The binder covered a patch of ribosomal RNA small subunit methyltransferase D, from Gammaproteobacteria, where several loops meet a set of strands. The loops are rich in proline, alanine and glycine, while the strands contribute hydrophobic side chains and several arginines. The binder was a 115-residue nanobody (VHH).

Target sequence: MSPRPPKPVPAASAGTGRPPLGQVRIIAGRWRGSKLPVLDLPGLRPSSDRLRETLFNWLQPVLPGARVLDLFAGSGALGFEAASRGAAQVDLVEQSAAAVTALRASALRLAGDPPEGISVHAADALAWLADPGRGPFDIAFVDPPFNAALWTPALAALAPRLAAGAFVHVESPNAQAAIVPVGWRLHREIRSREAHLGLYRVEPA

Starting nanobody: QLQLVESGGGLVQAGGSMRLSCAASRNIEYDAVGWHRQAPGKQRELVAKIGLTSTYYADSVKGRFTISRDNTKNTVYLQMNSLKVEDTAVYYCAAYDFDEEEVYWGQGTQVTVSS

Co-folded model of the target and the binder:
Amino acid sequence: MSPRPPKPVPAASAGTGRPPLGQVRIIAGRWRGSKLPVLDLPGLRPSSDRLRETLFNWLQPVLPGARVLDLFAGSGALGFEAASRGAAQVDLVEQSAAAVTALRASALRLAGDPPEGISVHAADALAWLADPGRGPFDIAFVDPPFNAALWTPALAALAPRLAAGAFVHVESPNAQAAIVPVGWRLHREIRSREAHLGLYRVEPA
Amino acid sequence: QLQLVESGGGLVQAGGSMRLSCAASRNIEYDAVGWHRQAPGKQRELVAKIGLTSTYYADSVKGRFTISRDNTKNTVYLQMNSLKVEDTAVYYCAAYDFDEEEVYWGQGTQVTVSS
């Protein structure tokens, strides 16, 4: 009789070199209830389940078959939720080597080997977007670390990679409103004590 | 208020083809538009959806069904090839209006596939 396996902490530790600080849960779709590790890295904080649920209720009609970009992926909470709810392709961009390792482990666990419909890119977001072959995307998530002041350049670099009619989620501090490119209309928003969650629609040309 | 009118359903032999049309009362290029079906005694299921950059198909219809649209006619089509008896259902066109957060459904069109 094999002993009961230890708790799964060792796999996450071995994959990243750090124990996960906590977990975030996939809320709905084919991976409902699955956990993603949340690393203790500067500026990486999970959105609340309630805020993610509201965002994805808004996006659900677009999600089946969608091309999705998670530009500052972190734990992948947004990108993996989109894939769970039927996105055809999700690109997760993350600069932190530890976070990339965790994202790749999560992609293999949830989407198989090779992870179908999920691509993890170890890259700077602006550099990654500079490639004119990126996109077009139906949905983009822009949630940079609050202390990095990256919204204006990221949104400018993102704009040419979006389909007409695309949705862009922008999460920013309440005290620092994101300035969005010309032609983006605020579609929905939520404010918490700390943050503004804006969902914008790219106006058709 | 958006109105959707399906047409093109009917009786067809297994292995045959059929094209459904969904005419909209306004431009739906940027709405989420798709075809659903409901077989007797079953739940309504999404069959195909036309998105901004790509299309979605349920596994049961991939390679056999093609969704397309003609935005100049405000019409979405479902081309159904290699039809099987299990494709028998009422087919509904649906469009989601993001601004109103409303789903608009057509009245449905019966597709019956005989062996």

All structures and binding effects described here were computed, not measured. Residues are numbered sequentially along each chain, without an antibody numbering scheme. Each variant was built on and compared with the baseline, the best design up to that point.

## Variant 1: T53K

In the binder's CDR2, T53 lay against target P136 and D138, hydrogen bonding to D138 through both backbone and side chain. T53K was predicted to be a major setback, and the baseline stayed. No reliable binding pose emerged. Although lysine might seem a natural partner for aspartate, its long side chain may have fitted this spot poorly.

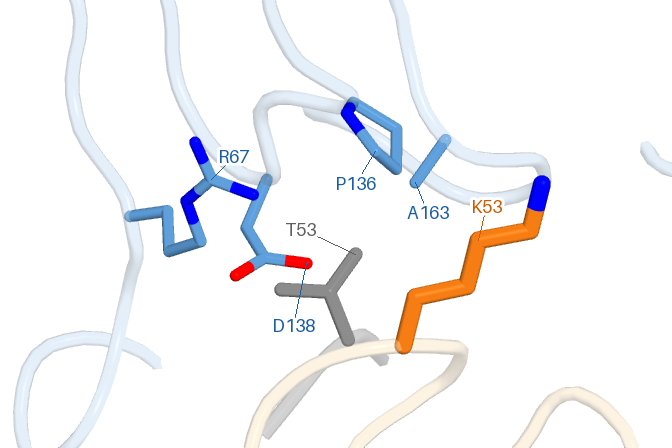
T53K beside target P136 and D138, with the old side chain in gray, the new one in orange and target residues in blue. Dashes in these pictures mark polar contacts in a single prediction; the description keeps to bonds found in a majority of the models.

## Variant 2: S54Y

The neighboring binder residue, S54, hydrogen bonded to the backbone of target G65. Modelled binding after S54Y was far worse than the baseline's, and the change was dropped. The nanobody could not be placed with confidence, perhaps because a tyrosine ring cannot fit where a small hydroxyl approaches the target backbone.

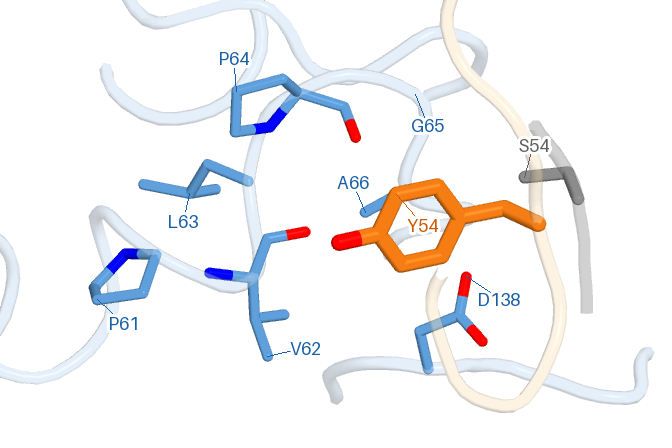
S54Y laid onto the earlier design's pose, near target P64, G65, A66 and D138.

## Variant 3: Y96H

In CDR3, binder Y96 rested on target P61. For Y96H, the computed binding verdict was neutral, so tyrosine stayed. Histidine still touched P61, suggesting that a smaller ring could do the same job. Binder K49 gained a hydrogen bond to that proline's backbone, while binder F98 and D99 lost their backbone bonds to target R188.

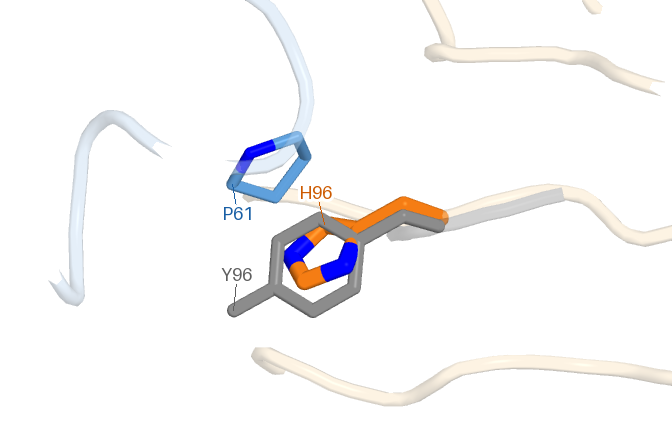
Y96H next to target P61.

## Variant 4: F98E

Binder F98 contacted target P61, V62 and F167, and made backbone hydrogen bonds to target H187 and R188. The predicted affinity of F98E came out far behind the baseline, which was retained. No dependable pose was found. Placing a charged carboxylate among hydrophobic residues probably cost too much.

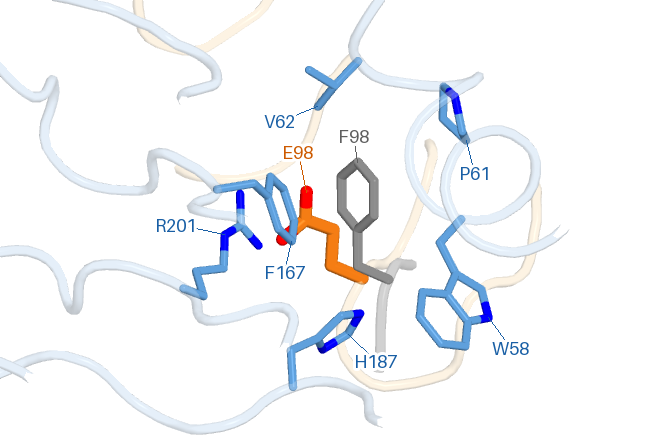
F98E laid onto the earlier design's pose, among target P61, V62, F167 and H187.

## Variant 5: G51W

Binder G51, in CDR2, had no steady contact with the target. G51W was predicted to be a large improvement and became the baseline.

Tryptophan packed against target V62, D138, I139 and F167, probably filling a largely hydrophobic space that glycine had left empty. Binder L52 also gained contacts with target A163 and A166, and binder S54 a hydrogen bond to target D138. These gains apparently outweighed the lost packing of binder A32 and F98 on target P61, and of binder T53 on D138.

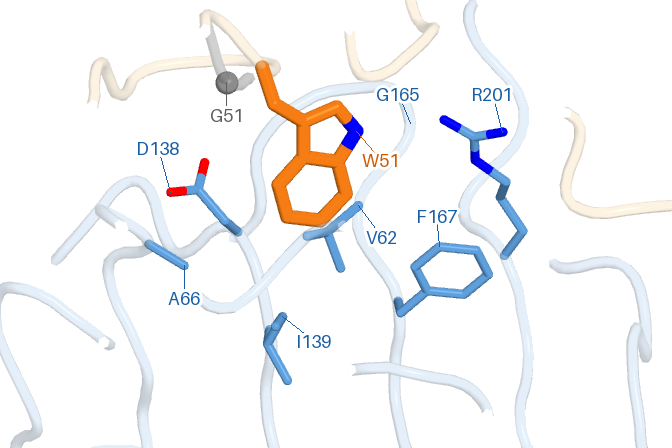
G51W among target V62, D138, I139 and F167.

## Variant 6: L52G

Binder L52 now sat against target D138, A163, G165 and A166. Computed binding after L52G was much weaker than the baseline's, so leucine was kept. Glycine made no lasting contact, binder T53 lost its hydrogen bonds to target D138, and binder S54 lost its bond to target G65. Leucine seemed both to supply packing and to hold its neighbors in position.

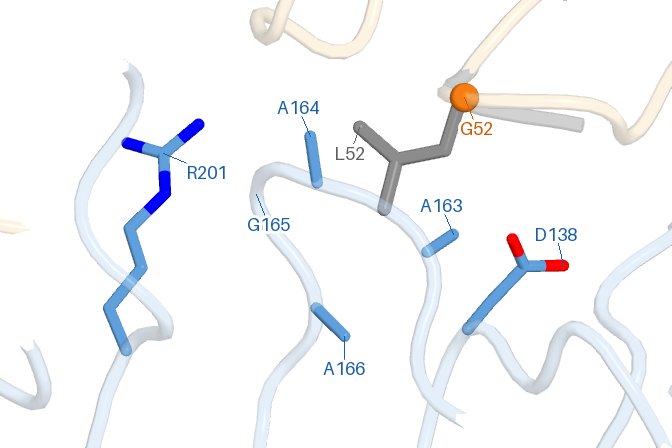
L52G facing target D138, A163, G165 and A166.

## Variant 7: T53V/F98V/E101D

Binder T53 touched target P136 and hydrogen bonded to D138, binder F98 lay on target V62, F167 and R201, and binder E101 packed and formed a salt bridge with target R188. For T53V/F98V/E101D, the predicted verdict was favorable, and all three changes entered the baseline.

V53, similar in shape to threonine, kept the P136 contact and the backbone bond to D138 but lacked the side-chain bond. V98 still met F167 and R201, and D101 kept the salt bridge. Binder Y96 gained contact with target V62, and binder D99 a salt bridge with target R201. Shorter side chains may have let CDR3 settle better, but no single change could be credited.

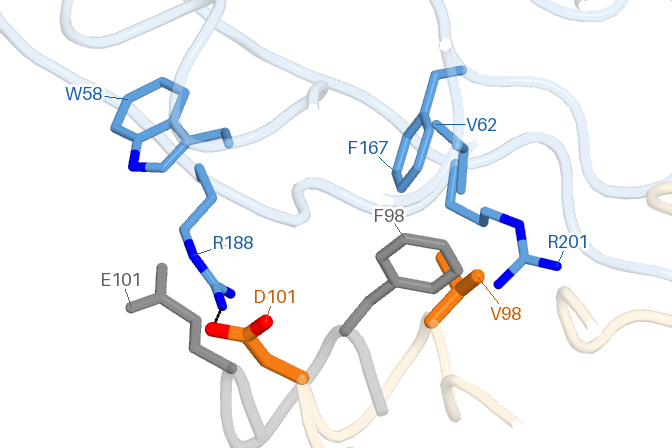
F98V and E101D with target V62, F167, R188 and R201.

## Variant 8: Y56L

Binder Y56, in CDR2, covered target P64 and G65. The modelled affinity of Y56L came out ahead, making it the new baseline. Leucine covered the same residues, while binder K49 stopped packing on P64. These contacts did not explain the gain, though an aromatic ring was evidently dispensable.

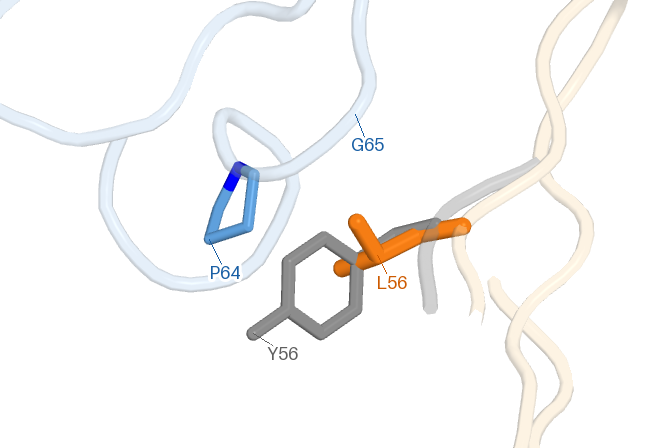
Y56L against target P64 and G65.

## Variant 9: A32G/S54R/D99L

Binder A32, in CDR1, only grazed target V62. Binder S54 hydrogen bonded to target D138 and the backbone of G65 and R67, and binder D99 formed salt bridges with target R185 and R201. A32G/S54R/D99L was expected to be a severe setback and was discarded. It gave no trustworthy pose. Arginine may have crowded the serine's site, as suspected for tyrosine, but the other changes could also have contributed.

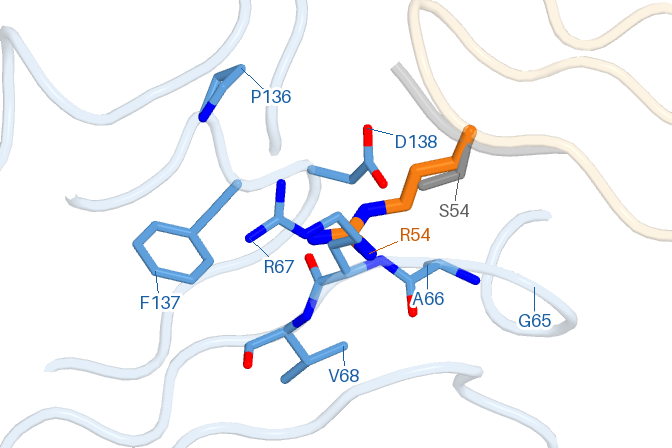
S54R laid onto the earlier design's pose, near target G65, R67 and D138.

## Variant 10: S54Y/L56N/D99P

Binder S54 and D99 held those same polar contacts, and binder L56 rested on target P64 and G65. Predicted binding after S54Y/L56N/D99P was far poorer, leaving the baseline unchanged. The complex could not be modelled confidently. S54Y had been damaging alone and may have sufficed here, obscuring any effects of asparagine and proline.

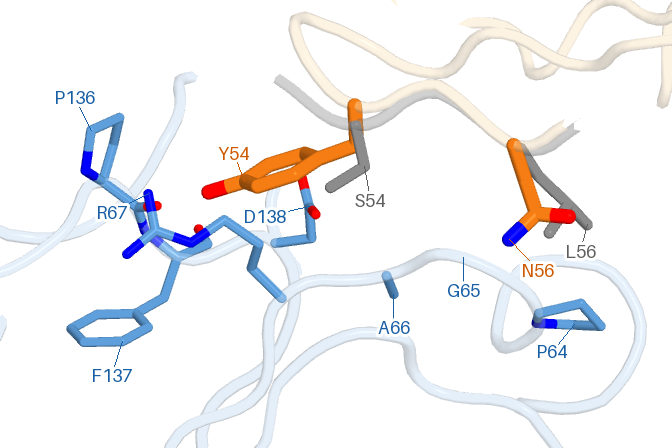
S54Y and L56N laid onto the earlier design's pose, near target P64, G65, R67 and D138.

## Variant 11: V53Y

Binder V53 touched target P136 and made a backbone hydrogen bond to target D138. For V53Y, the computed verdict was unfavorable, and valine stayed. Tyrosine kept both interactions and reached target A163, but binder S54 lost its bonds to target R67 and D138. The larger side chain probably won its extra contact by displacing its neighbor.

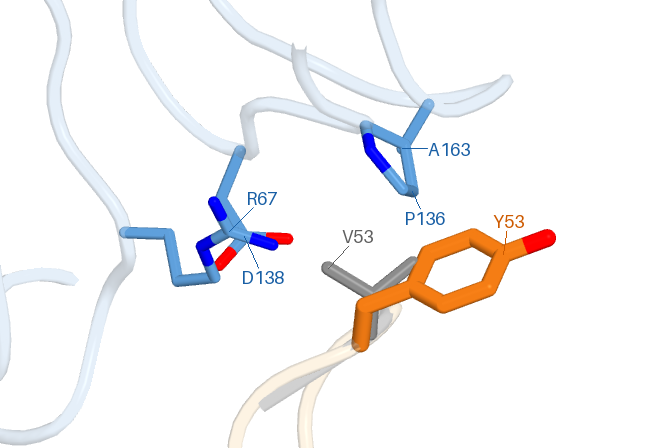
V53Y with target R67, P136, D138 and A163.

## Variant 12: L52K

Binder L52 was still nestled against target D138, A163, G165 and A166. The predicted affinity of L52K fell far behind the baseline, and the change was rejected. No convincing pose remained. Despite the nearby aspartate, this mostly nonpolar site probably could not repay the cost of stripping water from lysine's charge.

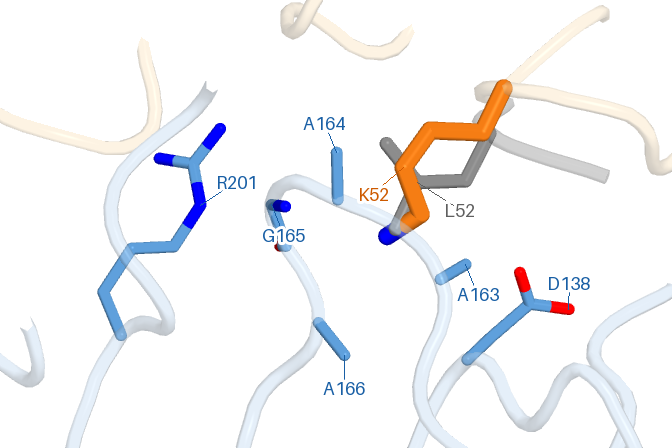
L52K near target D138, A163, G165 and A166.

## Variant 13: Y30F/L56K/D99P

In CDR1, binder Y30 lay on target A164 and P204, with a backbone hydrogen bond to target R201. Binder L56 covered target P64 and G65, and binder D99 paired with target R185 and R201. Y30F/L56K/D99P was modelled as a setback and was not kept.

F30 and K56 preserved their predecessors' contacts, whereas P99 lost the salt bridges and merely brushed target H187, R188 and R201. That loss, proline's backbone constraint or lysine's charge could each have mattered, but this variant did not separate them.

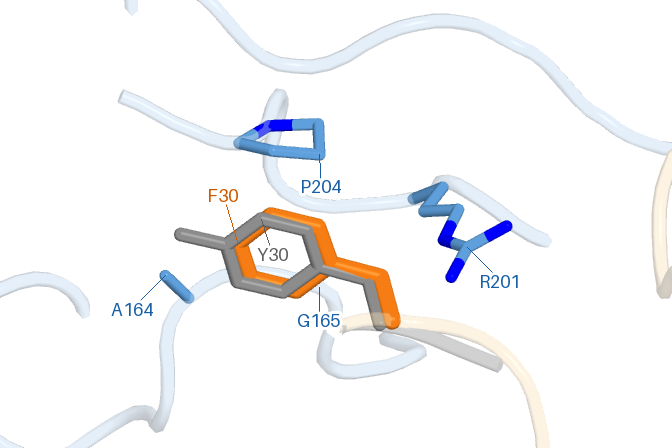
Y30F, one of this variant's changes, with target A164, R201 and P204.

## Variant 14: Y30F

Here binder Y30, which contacted target A164, P204 and R201, changed alone. Computed binding after Y30F was on par with the baseline, which kept tyrosine. Phenylalanine reproduced the packing and backbone bond, so the hydroxyl appeared unnecessary. That pointed to L56K, D99P or both as the source of the preceding setback.

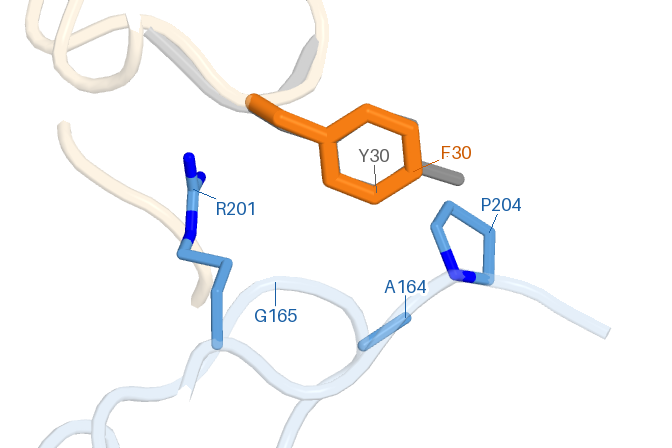
Y30F beside target A164, G165, R201 and P204.

## Variant 15: Y30H/L52G/D99S

Binder Y30 and L52 both met the target loop around A163 and A164, while binder D99 bridged target R185 and R201. For Y30H/L52G/D99S, the predicted verdict was strongly unfavorable, and the baseline stood.

H30 kept tyrosine's contacts and added target G165, and S99 traded the salt bridges for a hydrogen bond to R201. G52 scarcely reached target D138 and A164. Losing leucine was the likeliest cause, since L52G alone had been very costly.

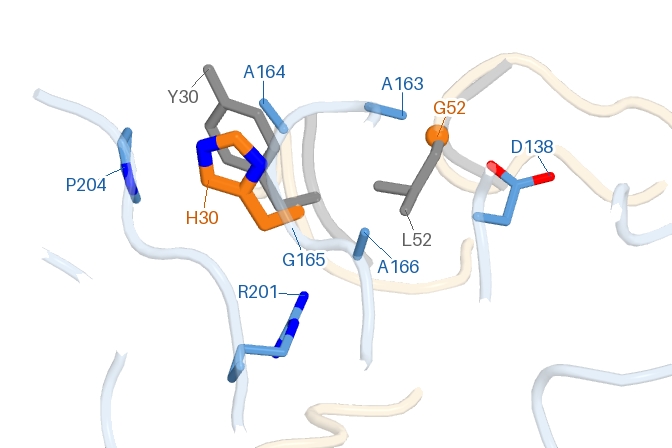
Y30H and L52G with target D138, A163, A164, G165 and P204.

## Variant 16: W51F

Binder W51 packed against target V62, A66, D138, I139 and F167. The expected affinity of W51F came out even with the baseline, so tryptophan remained. Phenylalanine held on to V62, D138 and F167. Binder Y30 gained target G165, and binder D99 lost its salt bridge to target R201. The smaller ring apparently filled enough of the space.

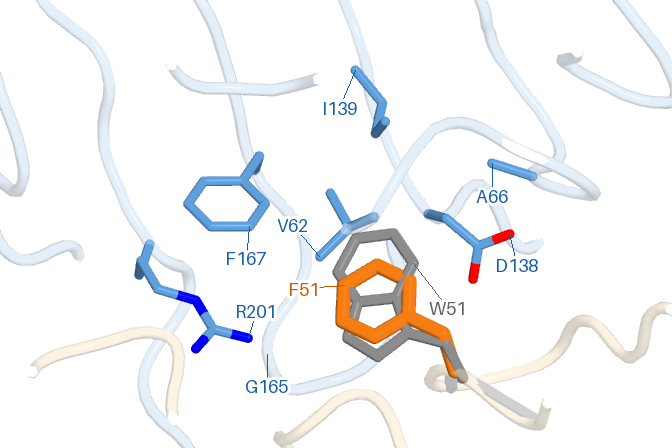
W51F among target V62, A66, D138, I139 and F167.

## Variant 17: D99Q

Binder D99 set its negative charge against target R185 and R201. D99Q was predicted to be a wash, and aspartate stayed. Glutamine lost both salt bridges and only skimmed target H187 and R201. The bridges therefore seemed to add little, as often happens when water competes for charged groups.

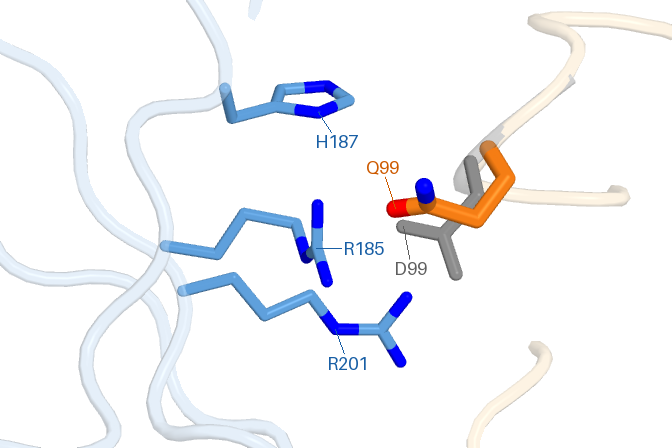
D99Q near target R185, H187 and R201.

## The best design and what the target wants

The best design was variant 8, carrying G51W/T53V/Y56L/F98V/E101D. Its predicted binding was far better than the starting nanobody's, and its interface was modelled with confidence.

Final nanobody: QLQLVESGGGLVQAGGSMRLSCAASRNIEYDAVGWHRQAPGKQRELVAKIWLVSTLYADSVKGRFTISRDNTKNTVYLQMNSLKVEDTAVYYCAAYDVDEDEVYWGQGTQVTVSS

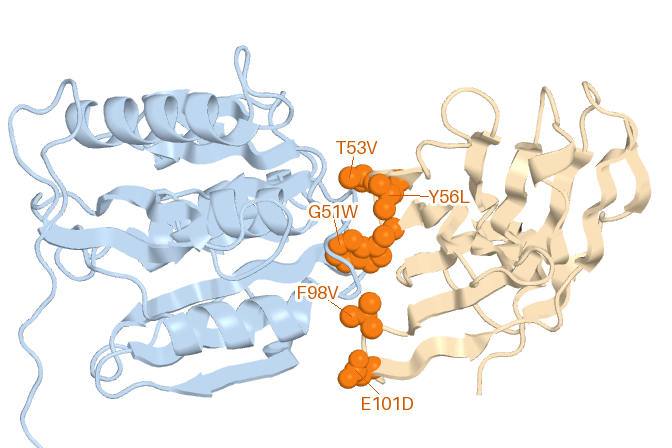
The whole final complex, with the target in pale blue, the binder in pale orange and side chains that differ from the start as orange spheres.

The predictions favored an interface centered on the binder's CDR2. Position 51 did best with tryptophan or phenylalanine against target V62, D138 and F167, and position 52 with leucine against target A163, G165 and A166. Compact valine or threonine suited binder position 53, a small hydrogen-bonding serine suited 54, and leucine outperformed tyrosine at 56. Binder K49 bonded to the backbone of target V62 and P64, but was never varied.

Elsewhere in the binder, the predictions accepted tyrosine or phenylalanine at 30 and tyrosine or histidine at 96. They favored a hydrophobic residue at 98 against target F167, while the charge at binder position 99 appeared optional. They argued against glycine or lysine at 52, lysine or tyrosine at 53, bulky side chains at 54 and glutamate at 98.